A binder to the energy transducer TonB from Trinickia must recognize a surface assembled largely from loops and strands, where nonpolar side chains lie among polar and charged groups. The chemical problem is to cover the former without stripping water from the latter and leaving them unpaired. Every structure and binding effect described here was computed, not measured.

Target sequence: MAKQPPSASASSSAIPEHQASAVVASEAQTEPIFNAAYLHNPAPDYPPMALQRRWEGTVLLKVRVLADGRAEQVTVITSSGHASLDDAAVQAVTAWRFIPARRAGEAIDGWVHVPLVFKAE

Starting 64-residue minibinder: SEEEKFERFVKRAKEIIEKIRKKKGEELAREMYEEFLEVLPAARGNSFLRNQILELLKYKLNAQ

Predicted complex (target, then binder):
């Protein structure tokens, strides 16, 4: 129906004054919290030996998301306590697609923290 | 049961969003709640996604 041209030329622009606060210190102010949930991003593979040993934990990753939605860099901020889980998380997230950060309606590079949880049965 | 797990997930997520509202402000909480509602259908049949959403919410609650 109504199609959205992906161009940044949204015409309605009667925008009230804004605060040019600490945007420089932090990127993107409209970054979605559940960024990866809208995309068909597969769960990480549970490493077979870690699953057999019932290793669990949460890996906190920092991901540099490019304006086109791809992950440029994935860094482990907080380890799950098991390198195999950390590696599985990095491998999965590296292939994910993200909704890029936006500034004034324009897609920009940015970063997001992604906690990944592994729970064994 | 899966329905019980989904109901617990929804209740828990709303509790965390309310804590975010009290600690971080209404604008962030509203944004998180709107996005939470948009992902709910996908989360109903996906336990990994439910767990992921809760961890993201907890991270936001505790982050500076």

The starting design served as the first working design, and the model could not place it reliably on the target. The first candidate made the mutation L56→D in binder helix 3, where the leucine accordingly had no assignable partners. This was expected to reduce affinity. The placement remained uncertain, so no contact could explain the decline.

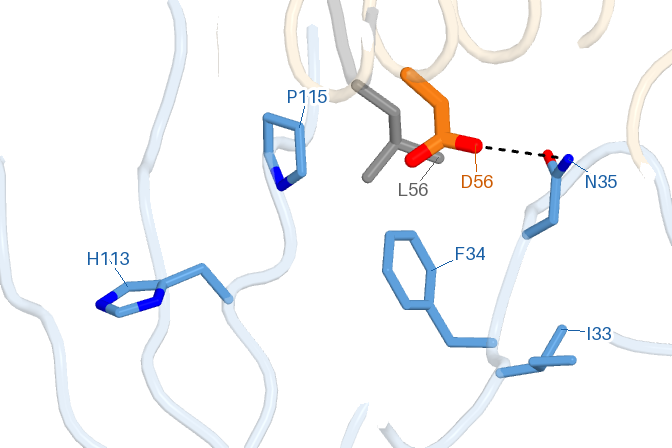
L56→D near target F34, N35 and P115, with the old side chain gray, the new one orange and target residues blue. Throughout, dashed lines are the polar contacts of just the one model drawn; the text goes by what most predictions agree on, which may be fewer bonds.

E38→R reversed a charge in helix 2, again at a residue with no defined contacts. Predicted affinity stayed about the same. No dependable binding mode emerged, and the starting design was retained.

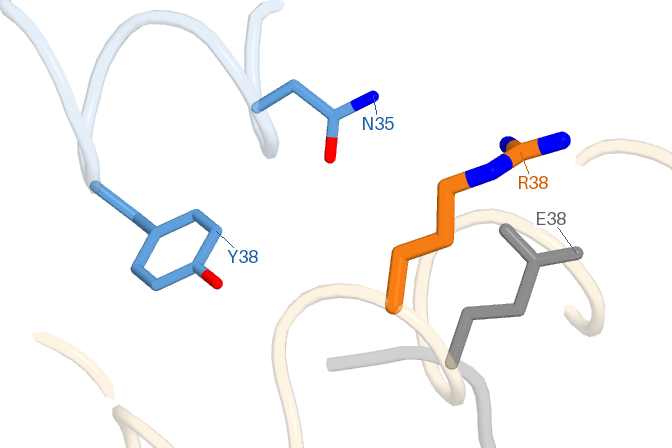
E38→R beside target N35 and Y38.

F48→W + N51→D + I53→F altered three helix 3 residues whose partners were likewise unknown. The combination was expected to enhance affinity greatly and became the working design. The binder now had a defined position: W48 lay against target P42, A43, P44 and W96, D51 formed a salt bridge with target K119, and F53 rested on target N35. A broad indole among nonpolar rings, supported by a charge pair, plausibly anchored the helix, although no single mutation could be credited.

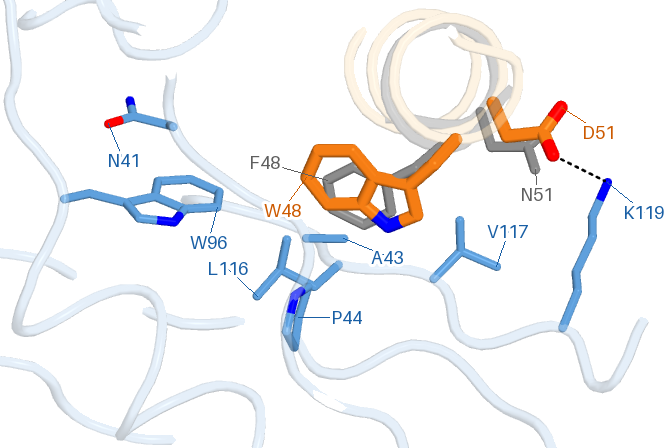
F48→W and N51→D with target A43, P44, W96 and K119.

Next came E38→W + Q52→V + Y59→Q. Binder E38 had touched target A36 and shared a backbone-to-backbone hydrogen bond with target A37. Q52 had met target L116 and bonded to the backbone of target V117, while Y59 had lain against target L60 and H113, hydrogen-bonding to the latter. These mutations were expected to reduce affinity sharply. The binder could no longer be placed with confidence, perhaps because valine lacks a hydrogen-bonding side chain and glutamine lacks tyrosine's aromatic face.

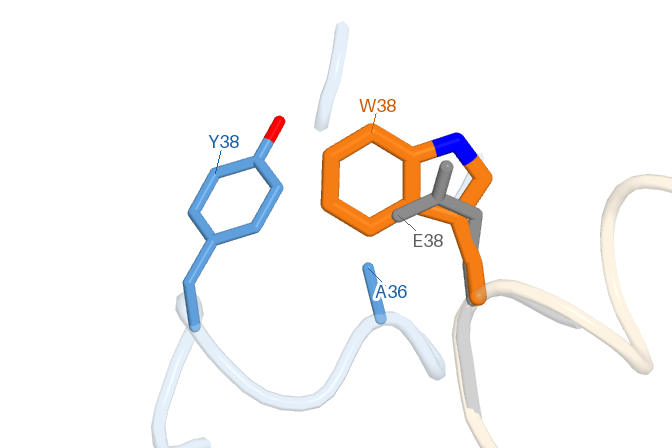
E38→W near target A36 and Y38, with the variant superimposed on the earlier design's pose.

Q52→N shortened by one methylene the amide side chain that had reached target L116 and the V117 backbone. This candidate was expected to enhance affinity and was carried forward. N52 hydrogen-bonded to the target backbone at both P115 and V117. Binder W48 gained contact with target L116 and a hydrogen bond to the target V117 backbone while leaving target P42, and binder Y59 lost a contact with target P115. The shorter amide probably matched the spacing of the strand's exposed peptide groups more closely.

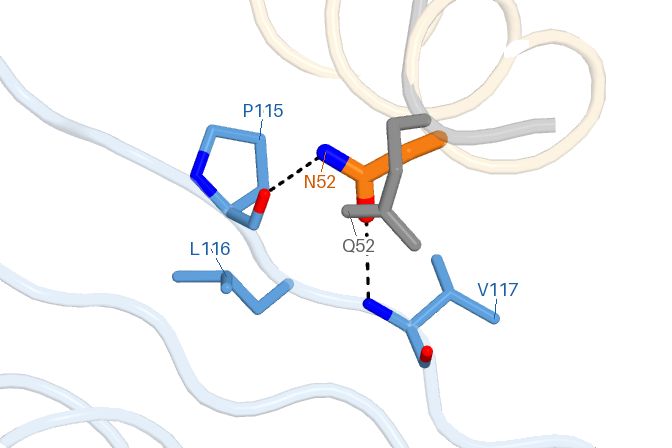
Q52→N alongside target P115, L116 and V117.

E38→W + D51→E + E55→F changed the residues that met target A36 and A37, target K119, and target T58 and V117, respectively. A large reduction in affinity was expected. E51 preserved the salt bridge and F55 spread across target T58, P115, L116 and V117, but the binder shifted. W38 only grazed its partners, binder E35 left target I33, and binder P41 and A42 left target A37. Extra coverage of the strand apparently could not repay the loosening of helix 2.

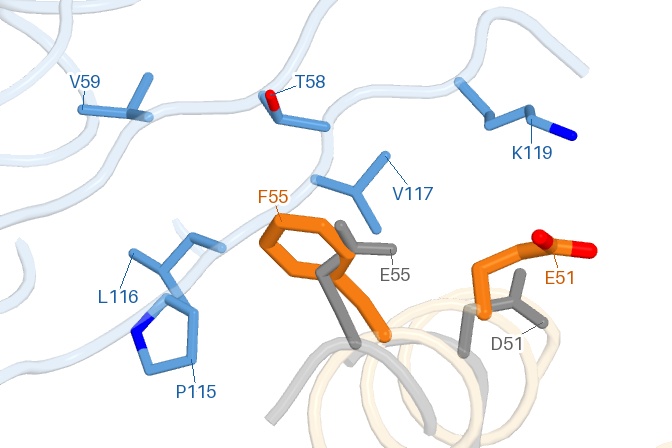
E55→F and D51→E with target T58, P115, V117 and K119.

In E38→D + A42→E + L49→E, the original glutamate had engaged target A36 and A37, the alanine had touched target A37, and the leucine had merely brushed target N35. The set was expected to reduce affinity markedly. D38 stayed against target A36 but lost the backbone hydrogen bond, E42 still met target A37, and E49 scarcely reached target N41. Binder E35 gained packing and a hydrogen bond with target N35. The missing backbone bond, or the cost of bringing a carboxylate against alanine, may have outweighed that gain.

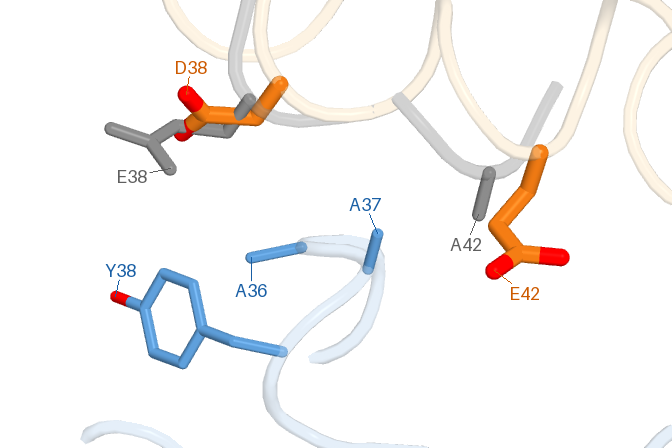
E38→D and A42→E near target A36, A37 and Y38.

E35→F + E55→A + Y59→P replaced side chains resting, in turn, on target I33, on target T58 and V117, and on target L60 and H113. Affinity was expected to fall steeply, and no reliable arrangement of the complex remained. Proline both removed the phenol and could have distorted helix 3, but its effect was not separable from the others.

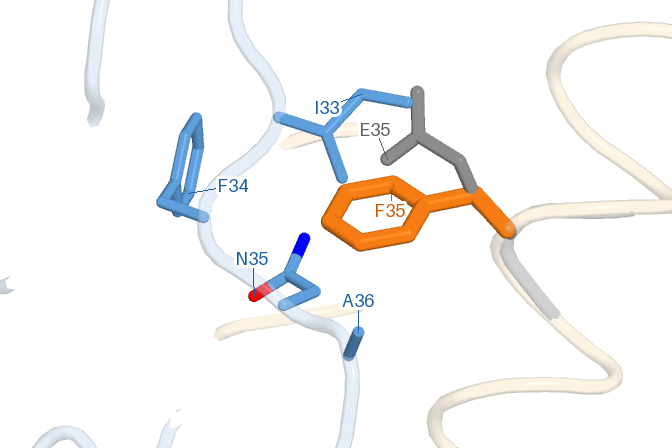
E35→F near target I33, F34 and N35, with the variant overlaid on the earlier design's pose.

Another candidate, E35→D + L49→F + E55→Y, involved the same two glutamates and the leucine at the fringe of target N35. It was expected to reduce affinity greatly. With the binder's position again unresolved, there were no contacts from which to assign a cause.

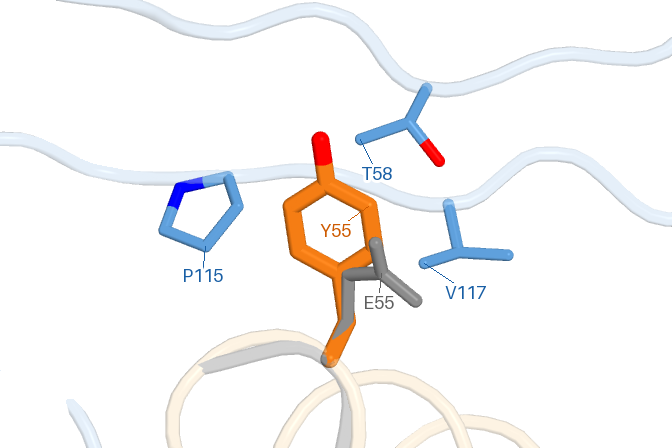
E55→Y near target T58, P115 and V117, with the variant superimposed on the earlier design's pose.

E35→L + E38→D + L49→M revisited the residues facing target I33, target A36 and A37, and, loosely, target N35. Reduced affinity was the expected result. L35 moved onto target N35, D38 bonded to the target A37 backbone, and M49 found no lasting partner. Binder P41 and A42 lost target A37, and W48 lost its hydrogen bond to target V117, suggesting that both helices were seated less well.

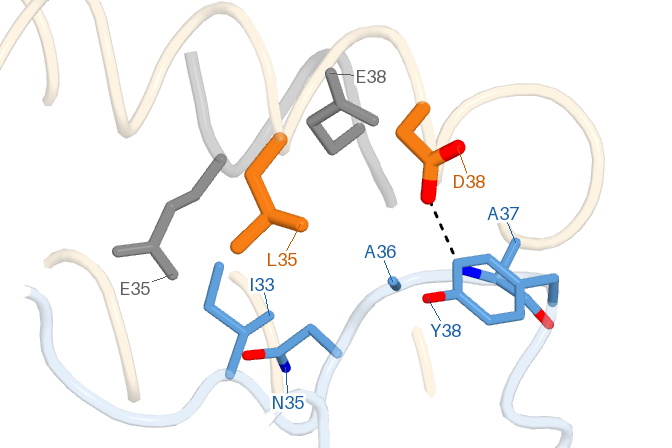
E38→D and E35→L with target I33, N35, A36 and A37.

E35→Q + E38→N + N52→H neutralized the glutamates facing target I33, A36 and A37 and replaced the asparagine bonded to target P115 and V117. Together they were expected to reduce affinity substantially. Q35 and N38 kept their predecessors' contacts, and Q35 added a hydrogen bond to target N35. H52 touched target F34 and bonded to the target backbone at P115, but no longer at V117. The ring probably could not reproduce the amide's geometry, though the lost charges might also have mattered.

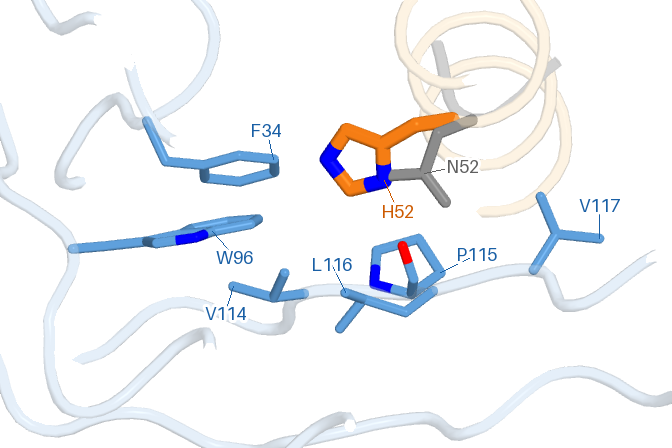
N52→H among target F34, P115, L116 and V117.

E55→G removed the side chain lying on target T58 and V117, a change expected to reduce affinity. Glycine made only glancing contact with target P115 and V117, and binder W48 lost its hydrogen bond to the target V117 backbone. Diminished packing and a more flexible helix were both plausible causes.

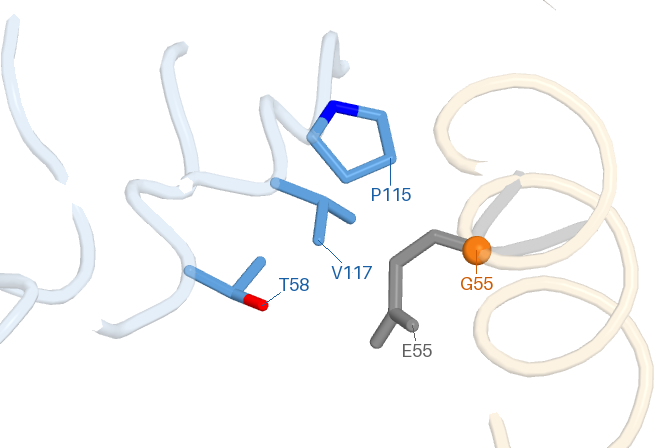
E55→G opposite target T58, P115 and V117.

V39→Y enlarged a helix 2 residue that sat against target N35. The mutation was expected to reduce affinity severely. The model no longer settled on a binding mode, so crowding by the much larger ring could only be conjectured.

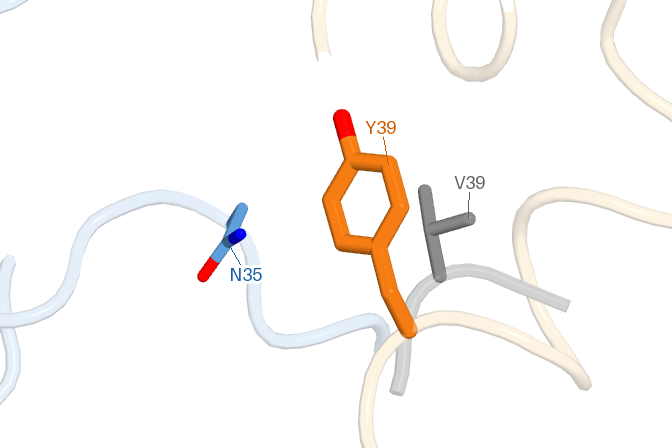
V39→Y beside target N35, with the variant overlaid on the earlier design's pose.

L56→F exchanged the leucine touching target F34 and P115 for an aromatic residue. It was expected to enhance affinity greatly, and this candidate became the working design. F56 kept the same partners. Elsewhere, binder E35 gained a hydrogen bond to target N35, E55 lost target T58, and D51 came near the like charge of target E121. A flat ring likely fitted the target's phenylalanine and proline better than leucine had, a reading consistent with the earlier decline on introducing aspartate here.

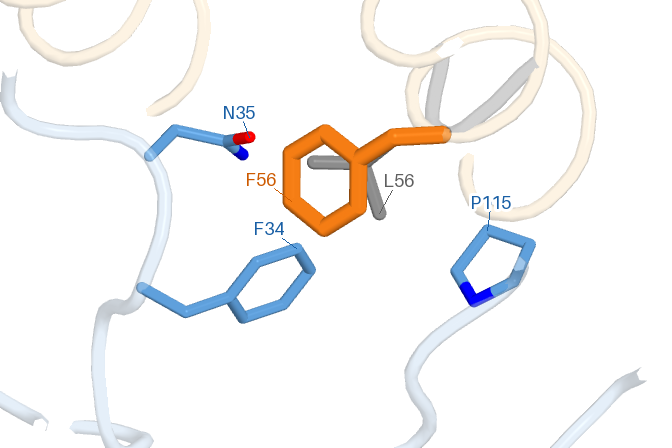
L56→F with target F34, N35 and P115.

E35→S + E38→D + E55→L changed the glutamates that now met target I33 and N35, target A36 and A37, and target V117. The expected reduction in affinity was large. L55 covered target T58, P115, L116 and V117, but S35 hardly reached target A36, and D38 bonded to target H40 instead. The binder slid, bringing its L49 and N52 onto target L39 and N52 onto target L116, while its V39, P41 and A42 lost their partners. Once more, added strand packing seemed unable to offset a displaced helix 2.

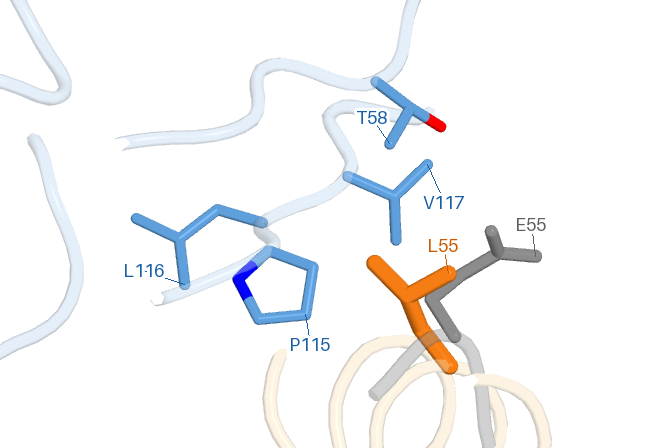
E55→L against target T58, P115, L116 and V117.

F53→T put a small polar side chain in place of the ring resting on target N35. This alone was expected to reduce affinity sharply. Threonine made no persistent target contact, presumably because it was too short to reach the loop.

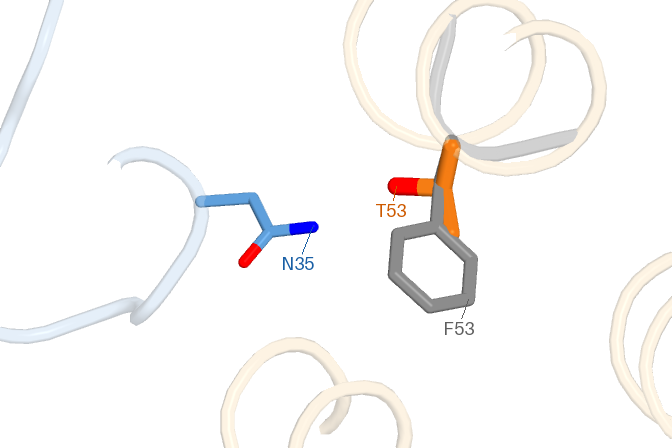
F53→T near target N35.

E35→V replaced the glutamate that lay on target I33 and hydrogen-bonded to target N35. Greatly reduced affinity was expected. The binder adopted a different orientation, with V35 against target L60 and P115. Valine lacks glutamate's reach and polar tip, which may have helped hold helix 2 in register.

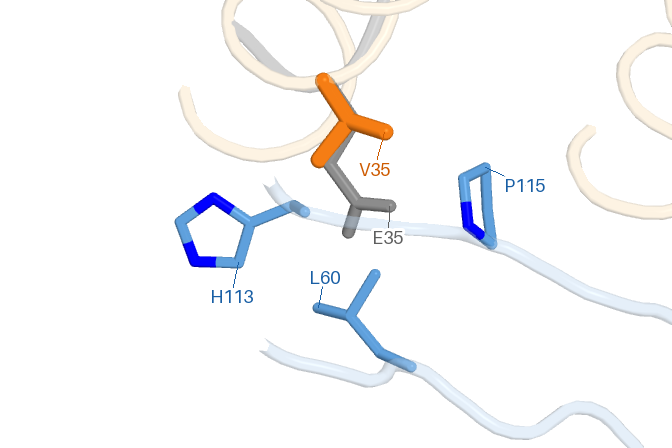
E35→V near target L60, H113 and P115, with the old binder superimposed on the new pose.

The best design overall carried F48→W + N51→D + Q52→N + I53→F + L56→F. Its interface was modelled with confidence, and its predicted affinity far exceeded that of the start.

Final sequence: SEEEKFERFVKRAKEIIEKIRKKKGEELAREMYEEFLEVLPAARGNSWLRDNFLEFLKYKLNAQ

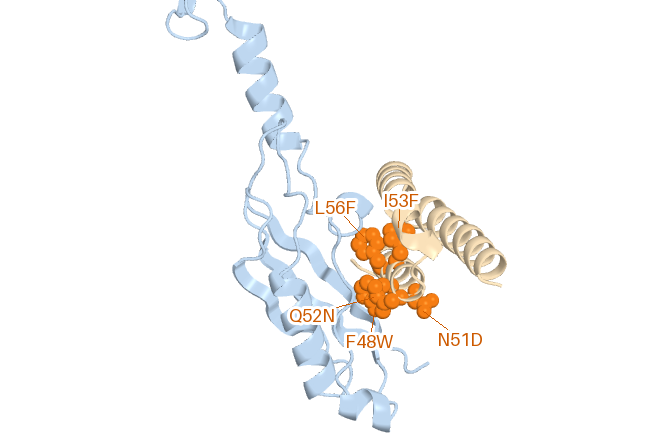
The whole final complex, with the target pale blue, the binder pale orange and side chains that differ from the start as orange spheres.

The predictions favored a binder whose helix 3 combined aromatic packing with hydrogen bonds to the target backbone. That meant tryptophan at 48 against target A43, P44 and W96, phenylalanine at 53 on target N35, and phenylalanine at 56 against target F34 and P115, with a short amide at 52 bonding to target P115 and V117. An acid at 51 paired with target K119, and tyrosine at 59 met target L60 and H113, although neither was varied alone. Binder E55 added packing on target V117, and binder K60 formed a salt bridge with target E31.

On helix 2, the predictions favored keeping glutamate at 35 for target I33 and N35, glutamate at 38 for target A36 and A37, and compact residues at 39, 41 and 42 against target N35 and A37. They disfavored valine at 35, a bulky ring at 39, a small polar residue at 53, glycine at 55 and aspartate at 56, as well as combinations that gained nonpolar contact on the strand while pulling helix 2 from its seat.